Sequence changes in a minibinder against a Cns1/TTC4 wheel domain

The target is a Cns1/TTC4 wheel domain-containing protein from Strongylidae.

Target sequence: MDWSLLEVNLAQAPEHYHVSFNDEGHLQWPFMIQYPQVGQVDVLTDCDETTEIGSVLRPMLESPADWDKDHDYRIDNIRLFVSDEFNEYAMEVFEWSTFGSILTLPGFQIVQGLPVVMIYTRDEVDQKFTSIEDNKFLID

Starting binder sequence: GYEIRPAGPVSDDVLEVARMVVEIARRGRLRSVMILESSRGNRYLVLVERLPAPSPFWQRLRLRIRRL

Computed backbone of the complex, before any changes:
């Protein structure tokens, strides 16, 4: 008798998170976007689990705020990361990652009840990140 | 979102059954023992173990699937 063994990681709607189902039956979460180098944050509402994060970020980043003029936060010059629950390492996500796929990562930082995605420029990554394992980075 | 990580080679039927488990779990109807039928008509015994998760945003399951 041959048993197949599989592990499944599944996003869920825990009691203390502000999740909802839209009319299509998709899960939605609000997400916090952090810019750690400049100490700024944004909150994205109604993030459908099937929506790619880049499709939301691109129009937002193409209208740069005064605080980002010296940091060049364009969609083609950034990298995106999620910290683990204990803020010990970062895992990279991509503009084509859906919000649902980000939530399946093992552990991630939660601030004010929101999952957090951090935005760094490529220069900041080159200066501050060290790859330690597949999709695990230390940040100075 | 979800991710399925087989421990070794698995058939397309088993992957289909694992995706059915995901859908059952998303609807809140997951049971520790289930019998599921693939689109090809093959029946499978599915054992579900809930694993500890370091985050409340997701759950981890270990599935053991055997063809009947």
């Amino acid at each position: 008798m041959d048993w197949s063994l599989l592990e499944v990681n599944l996003a869920q709607a825990p009691e203390h998170y502000h999740v909802s189902f839209n009319d299509e039956g998709h899960l939605q979460w609000p997400f916090m976007i952090q810019y750690p180098q400049v100490g700024q944050v944004d909150v994205l509402t109604d993030c459908d689990e099937t929506t790619e994060i880049g499709s939301v970020l691109r129009p937002m980043l193409e209208s740069p705020a005064d605080w980002d003029k010296d940091h060049d936060y364009r969609i083609d010059n950034i990298r995106l990361f999620v910290s683990d629950e204990f803020n010990e390492y970062a895992m990279e996500v991509f503009e084509w990652s859906t919000f649902g796929s980000i939530l399946t990562l093992p552990g991630f930082q939660i601030v004010q009840g929101l999952p957090v995605v951090m935005i760094y420029t490529r220069d900041e990554v080159d200066q501050k990140f060290t790859s330690i394992e597949d999709n695990k980075f230390l940040i100075d | 979102g979800y991710e399925i990580r087989p421990a070794g080679p698995v058939s397309d039927d088993v992957l289909e059954v694992a995706r059915m488990v995901v859908e059952i779990a998303r609807r809140g109807r997951l049971r520790s023992v289930m019998i599921l039928e693939s689109s090809r008509g093959n029946r499978y015994l599915v054992l579900v173990e809930r694993l500890p998760a370091p985050s409340p945003f997701w759950q981890r399951l270990r599935l053991r699937i055997r063809r009947l």

All structures and mutation effects described here are inferred from computational predictions, not measured.

The first step applies p.Pro56Leu/p.Gln59Leu to the binder's fourth strand and the loop before it. Neither original residue has assignable contacts, because the starting complex cannot be modelled reliably. Predicted affinity increases greatly, and this becomes the parent sequence. Leu56 rests on target Trp29, while Leu59 pairs its backbone with target Leu10 and contacts target Leu10 and Gln12. Added hydrophobic contact probably helps, though neither leucine can be credited alone.

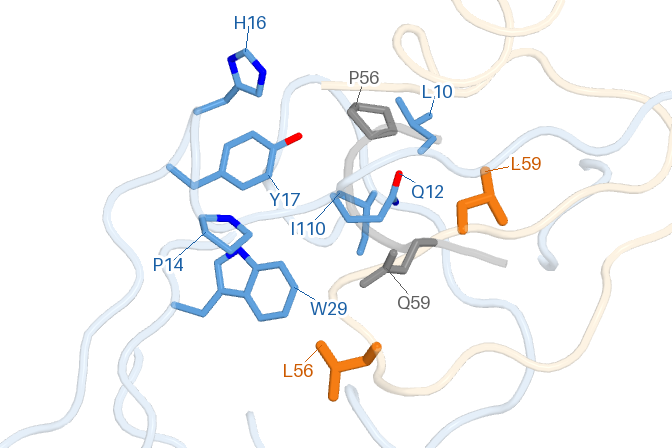
p.Pro56Leu/p.Gln59Leu near target Leu10, Gln12 and Trp29, with old side chains gray, new ones orange and target residues blue. The close-ups each come from a single predicted structure, whose polar contacts are dashed; some don't hold up in repeat predictions, and the text doesn't count them.

Next comes p.Val14Ile/p.Leu45Val. Helical Val14 touches target Leu6, and Leu45, in the third strand, touches target Trp3. The variant comes out far behind in the prediction. Both contacts survive and Ile14 also reaches target Ser4, but the binder shifts, losing hydrogen bonds to target Asn87 and Gln112. Those losses may outweigh the gain.

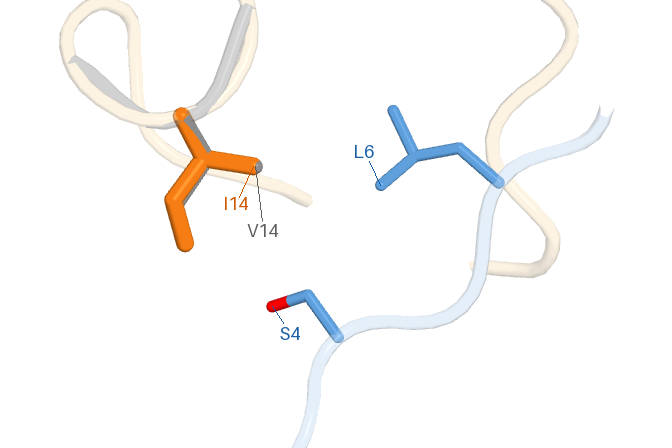
p.Val14Ile beside target Ser4 and Leu6, with the old binder laid onto the new pose.

In p.Glu3His/p.Leu61Glu/p.Arg64Trp, the original strand residues pair backbones with target Asn9 (Glu3) and Val8 (Leu61), or lie against target Trp3 and Leu5 (Arg64). The predicted effect is strongly negative. All three replacements add contacts, including a hydrogen bond from Glu61 to target Tyr17 and packing of Trp64 on target Phe21. However, the binder moves, and its first two residues lose their hold on target Ala11 and Leu10, a plausible cost.

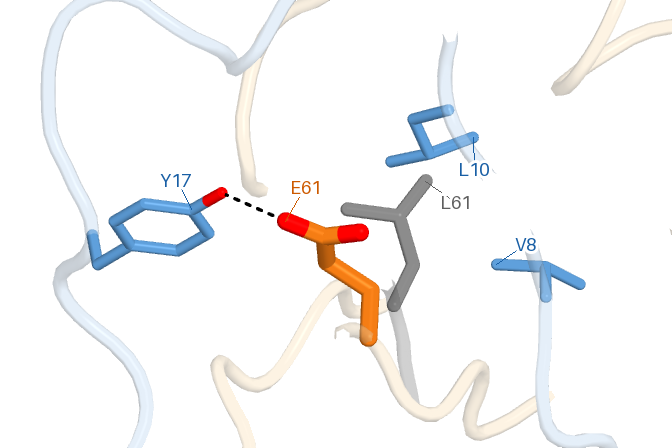
p.Leu61Glu among target Val8, Leu10 and Tyr17, with the old binder laid onto the new pose.

The step p.Val14Phe/p.Leu59Ser replaces side chains lying against target Leu6 and against target Leu10 and Gln12, respectively. Predicted affinity decreases sharply, and no reliable complex emerges. Phenylalanine may crowd its site, or serine may leave target Leu10 poorly covered.

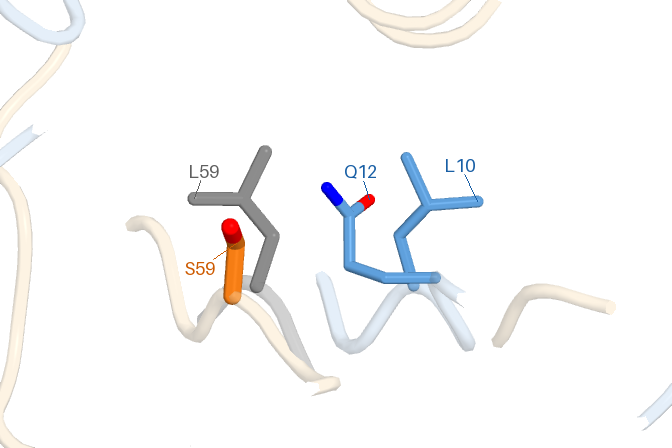
p.Leu59Ser near target Leu10 and Gln12, overlaid on the parent's pose.

With p.Glu3Gln/p.Val14Ile/p.Leu61Glu, the positions concerned are the backbone partners of target Asn9 and Val8, and the valine on target Leu6. This combination falls far behind in the prediction, with no dependable placement. Ile14 and Glu61 have each now appeared in two unfavorable variants, although never alone.

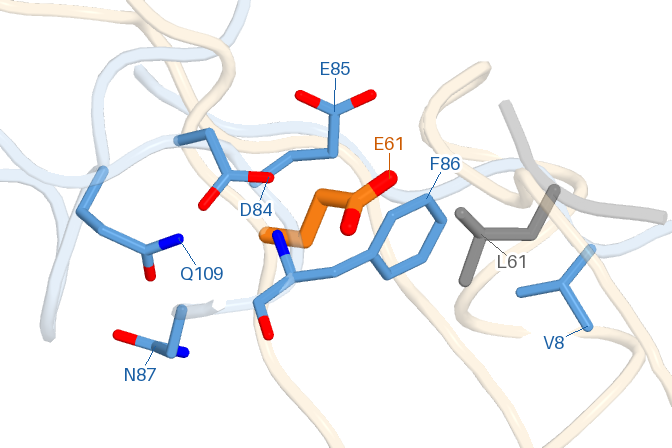
p.Leu61Glu with target Val8, Phe86 and Asn87, overlaid on the parent's pose.

Now consider p.Val33Asn/p.Ile35Thr/p.Leu45Val. Val33 and Ile35, in the second strand, have no consistent target contact, while Leu45 touches target Trp3. The predicted effect is strongly positive, and all three mutations enter the parent sequence. Val45 still touches target Trp3, and Asn33 and Thr35 make no lasting contact, so the contacts do not explain the gain. Val45 also accompanied an earlier decline, which shows how little a combined step says about any one mutation.

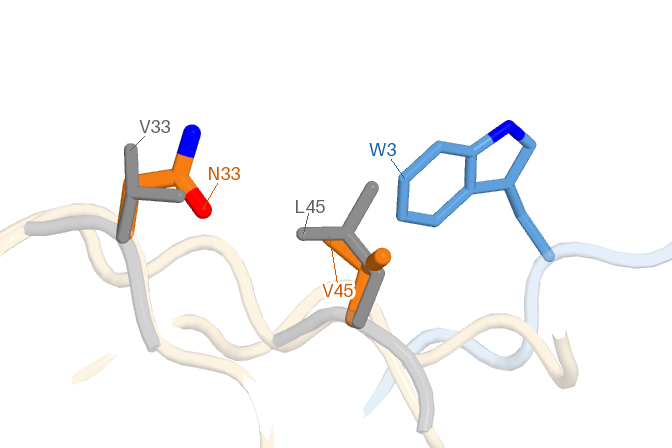
p.Val33Asn/p.Leu45Val, shown with target Trp3.

The mutations p.Leu47Gln/p.Leu56Pro/p.Leu59Ile remove three leucines. Leu47 contacts target Trp3, Leu56 now sits among target Trp29, Leu103 and Phe108, and Leu59 meets target Leu10 and Gln12. Predicted affinity decreases steeply, and the binder's position becomes uncertain. Polar glutamine and the restored proline probably cover their hydrophobic patches less well, and isoleucine's different branching may contribute.

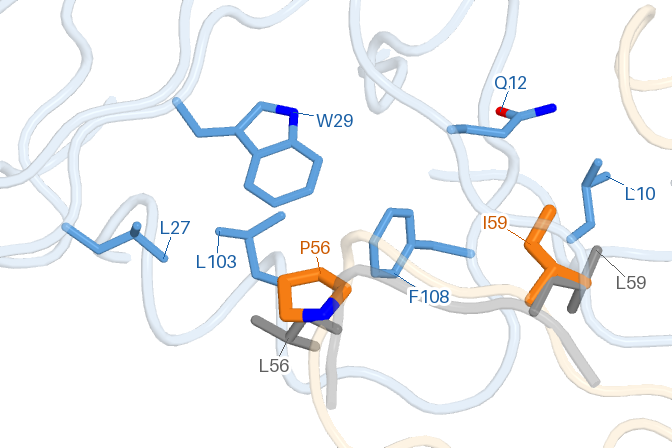
p.Leu56Pro/p.Leu59Ile near target Leu10, Gln12, Trp29, Leu103 and Phe108.

Two arginines change in p.Arg31Ala/p.Arg64Lys. Loop residue Arg31 grazes target Phe86, and Arg64 lies on target Trp3 and Leu5. The pair comes out well behind in the prediction, without a trustworthy pose. Lysine preserves the charge but lacks arginine's flat guanidinium group, which may suit the tryptophan ring. Ala31 could also be responsible.

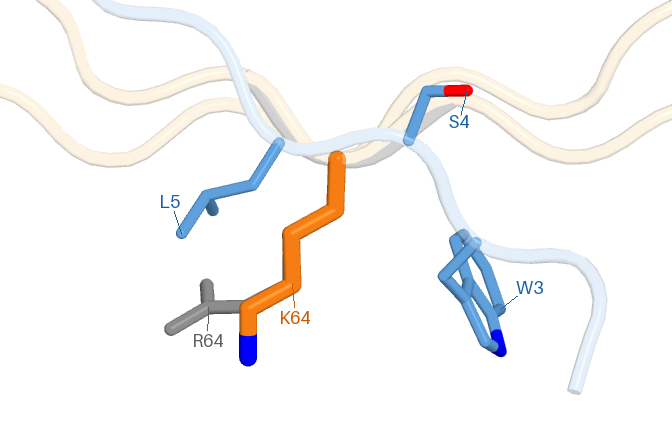
p.Arg64Lys near target Trp3 and Leu5, overlaid on the parent's pose.

At the end of the binder's helix comes p.Arg26Val/p.Arg27Trp/p.Gly28Phe. Arg26 contacts target Leu10 and bonds to the backbone of target Gln112, while Arg27 brushes target Val111 and Gln112. The Gly28 backbone bonds to target Asn87 and Gln109. The predicted effect is large and negative. Val26 keeps the leucine contact, but all these hydrogen bonds disappear, as does one from binder Leu30 to target Asn87. The turn may need glycine's conformational freedom.

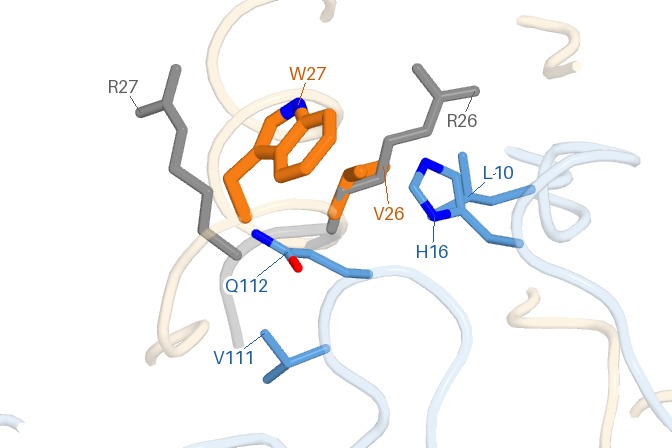
p.Arg26Val/p.Arg27Trp beside target Leu10, Val111 and Gln112.

In p.Ala18Met/p.Glu49His/p.Leu63Phe, Ala18 and Glu49 start with only glancing contacts, to target Leu6 and Phe86 respectively. Leu63 pairs backbones with target Leu6 and touches target Val8. Predicted affinity decreases greatly. No clear pose remains, perhaps because the larger residues at 18 and 63 crowd the same stretch of target strand.

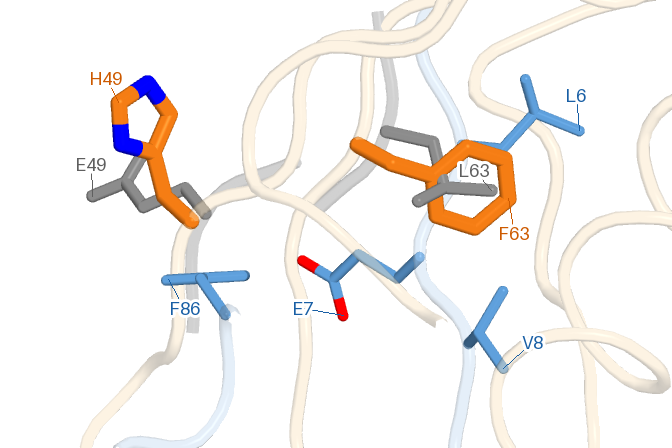
p.Glu49His/p.Leu63Phe near target Leu6, Val8 and Phe86, overlaid on the parent's pose.

The step p.Leu51Gln/p.Ile65Ala alters a loop leucine against target Glu7 and a strand isoleucine that touches target Leu6 and pairs with target Ser4. The prediction puts it far behind. Gln51 loses its contact, and Ala65 keeps only the backbone bond, although binder Val14 now reaches target Ser4. Backbone pairing apparently needs side-chain packing to support it.

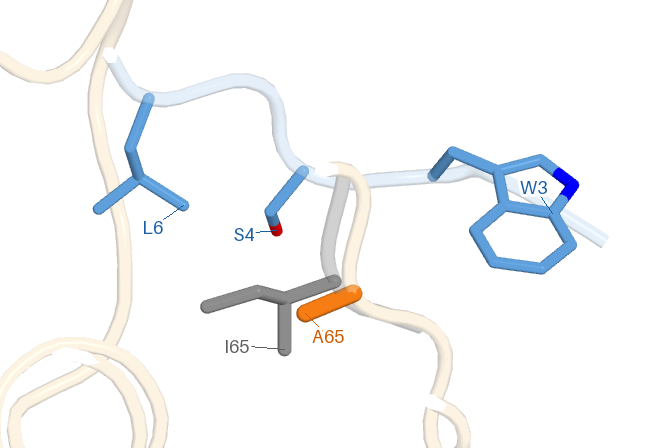
p.Ile65Ala beside target Trp3, Ser4 and Leu6.

Next, p.Tyr2Leu/p.Val14Ser changes the residues resting on target Leu10 and Leu6, respectively. A large negative effect is predicted, and the binder has no convincing placement. Both side chains shrink, which probably reduces coverage of these target leucines.

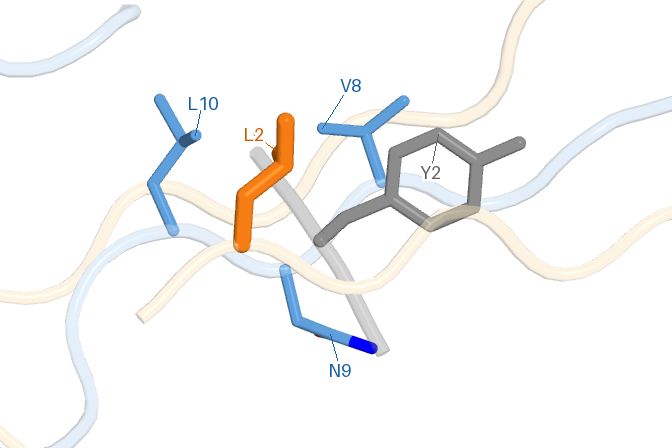
p.Tyr2Leu near target Val8, Asn9 and Leu10.

For p.Phe57Leu/p.Leu63Trp, recall that Leu63 meets target Leu6 and Val8. Phe57 pairs its backbone with target Gln12 and lies against target Val19 and Trp29. Predicted affinity decreases substantially, leaving no reliable model. Leucine may underfill the site of the aromatic ring, while tryptophan, like phenylalanine earlier, may be too bulky at 63.

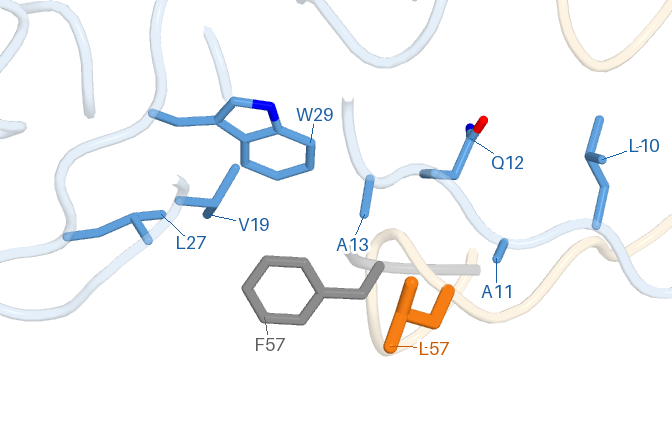
p.Phe57Leu near target Gln12, Val19 and Trp29, overlaid on the parent's pose.

Three aromatic residues arrive with p.Pro6Phe/p.Leu30Phe/p.Arg50Tyr. Pro6 touches target Leu6, Leu30 touches target Phe86 and bonds to target Asn87, and Arg50 lies against target Glu85. The variant comes out far behind in the prediction, and its pose is unresolved. Crowding is one possible cause, and losing a positive charge beside the glutamate is another.

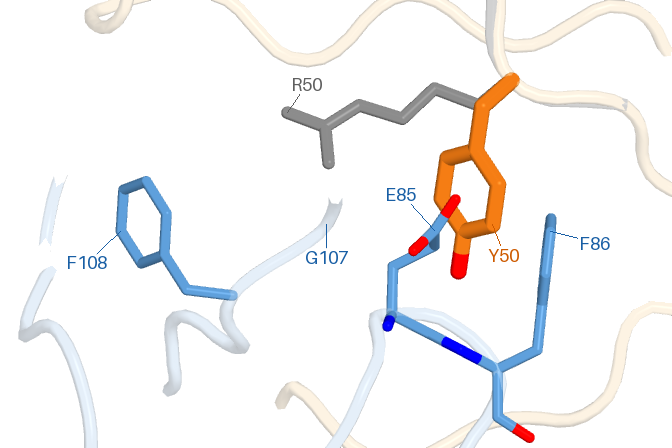
p.Arg50Tyr near target Glu85 and Phe86, overlaid on the parent's pose.

The step p.Gly1Leu/p.Leu30Val involves the backbone partner of target Ala11 and, again, the leucine at target Phe86 and Asn87. Its predicted effect is strongly negative, with no credible complex. Position 30 may need leucine's particular shape, though the new bulk at the binder's terminus could equally interfere.

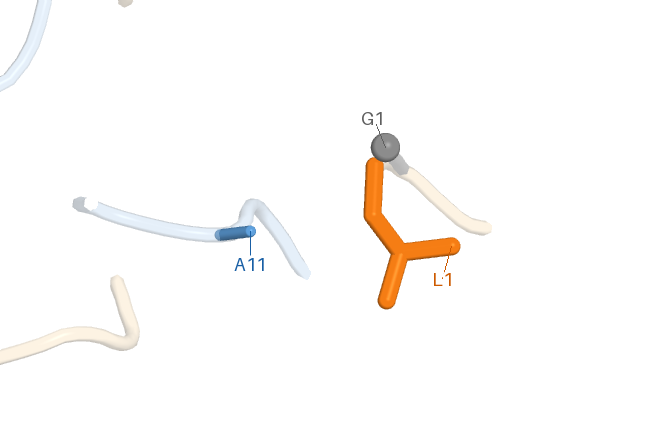
p.Gly1Leu beside target Ala11, overlaid on the parent's pose.

In p.Glu3Asn/p.Glu49His, the binder gives up two glutamates, one paired with the backbone of target Asn9 and one skimming target Phe86. Predicted affinity decreases markedly. Asn3 adds a hydrogen bond and packing with target Asn9, but His49 has no steady contact. The binder shifts, and its residues 26, 28 and 30 lose interactions with target Gln112, Asn87 and Phe86, probably costing more than Asn3 supplies.

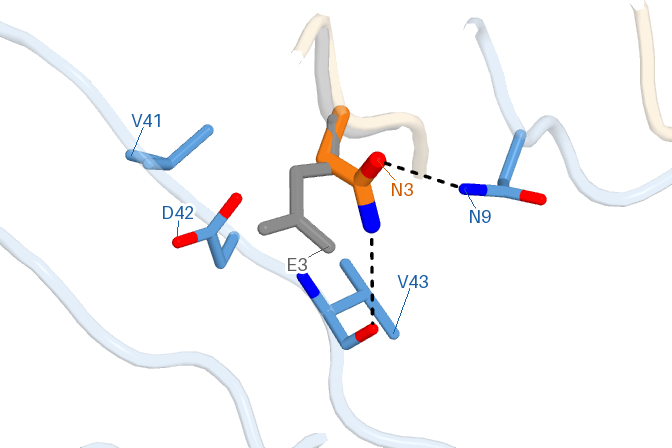
p.Glu3Asn beside target Asn9, with the old binder laid onto the new pose.

With p.Glu49Asn/p.Arg66Lys, the same glutamate near target Phe86 changes alongside an arginine lying on target Trp3. The result is far behind in the prediction. Lys66 keeps that contact and adds target Met1, while Asn49 makes no stable contact. Binder Arg26 and Gly28 again lose their bonds to target Gln112 and Asn87, suggesting that Glu49 may support this region indirectly.

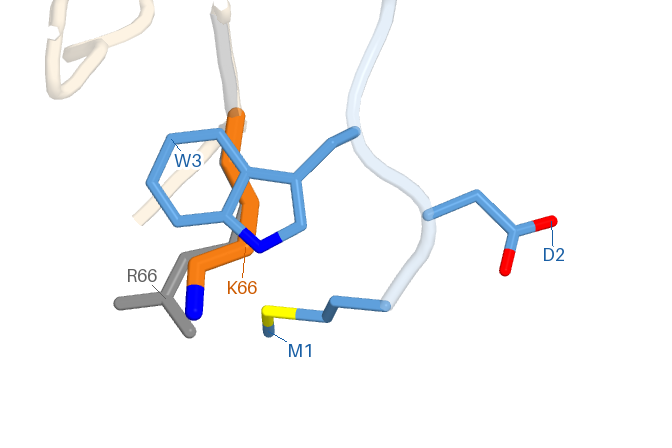
p.Arg66Lys near target Met1, Asp2 and Trp3, with the old binder laid onto the new pose.

The best design overall carries p.Val33Asn/p.Ile35Thr/p.Leu45Val/p.Pro56Leu/p.Gln59Leu. It comes out far ahead of the start in the prediction, with a confidently modelled interface.

Final binder sequence: GYEIRPAGPVSDDVLEVARMVVEIARRGRLRSNMTLESSRGNRYVVLVERLPAPSLFWLRLRLRIRRL

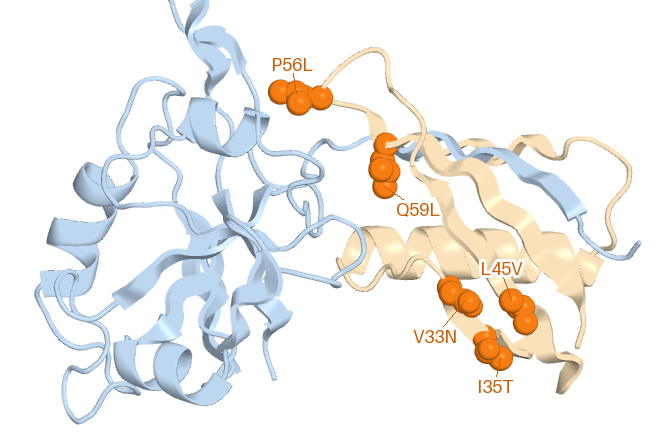
The whole final complex, with the target pale blue, the binder pale orange and side chains that differ from the start as orange spheres.

The predictions favor a binder that pairs with the target's Ser4 to Gln12 segment from both sides, through binder positions 1, 3, 5 and 7 and positions 57, 59, 61, 63 and 65. Hydrophobic side chains accompany this pairing: Leu56 and Phe57 at target Trp29, Tyr2, Trp58 and Leu59 at target Leu10, Leu63 at target Val8, and Val14 and Ile65 at target Leu6. Target Trp3 is covered by binder Val45, Leu47, Arg64 and Arg66, and binder Arg60 forms a salt bridge with target Glu7.

The predictions also favor preserving the backbone bonds from binder Arg26, Gly28 and Leu30 to target Gln112, Gln109 and Asn87, and keeping Glu49 and the polar Asn33 and Thr35. They argue against aromatic bulk at 28 and 63, against small or polar replacements for the packing residues, and against gaining local contacts at the expense of established hydrogen bonds. Since every step combines mutations, each preference for a single position remains an inference.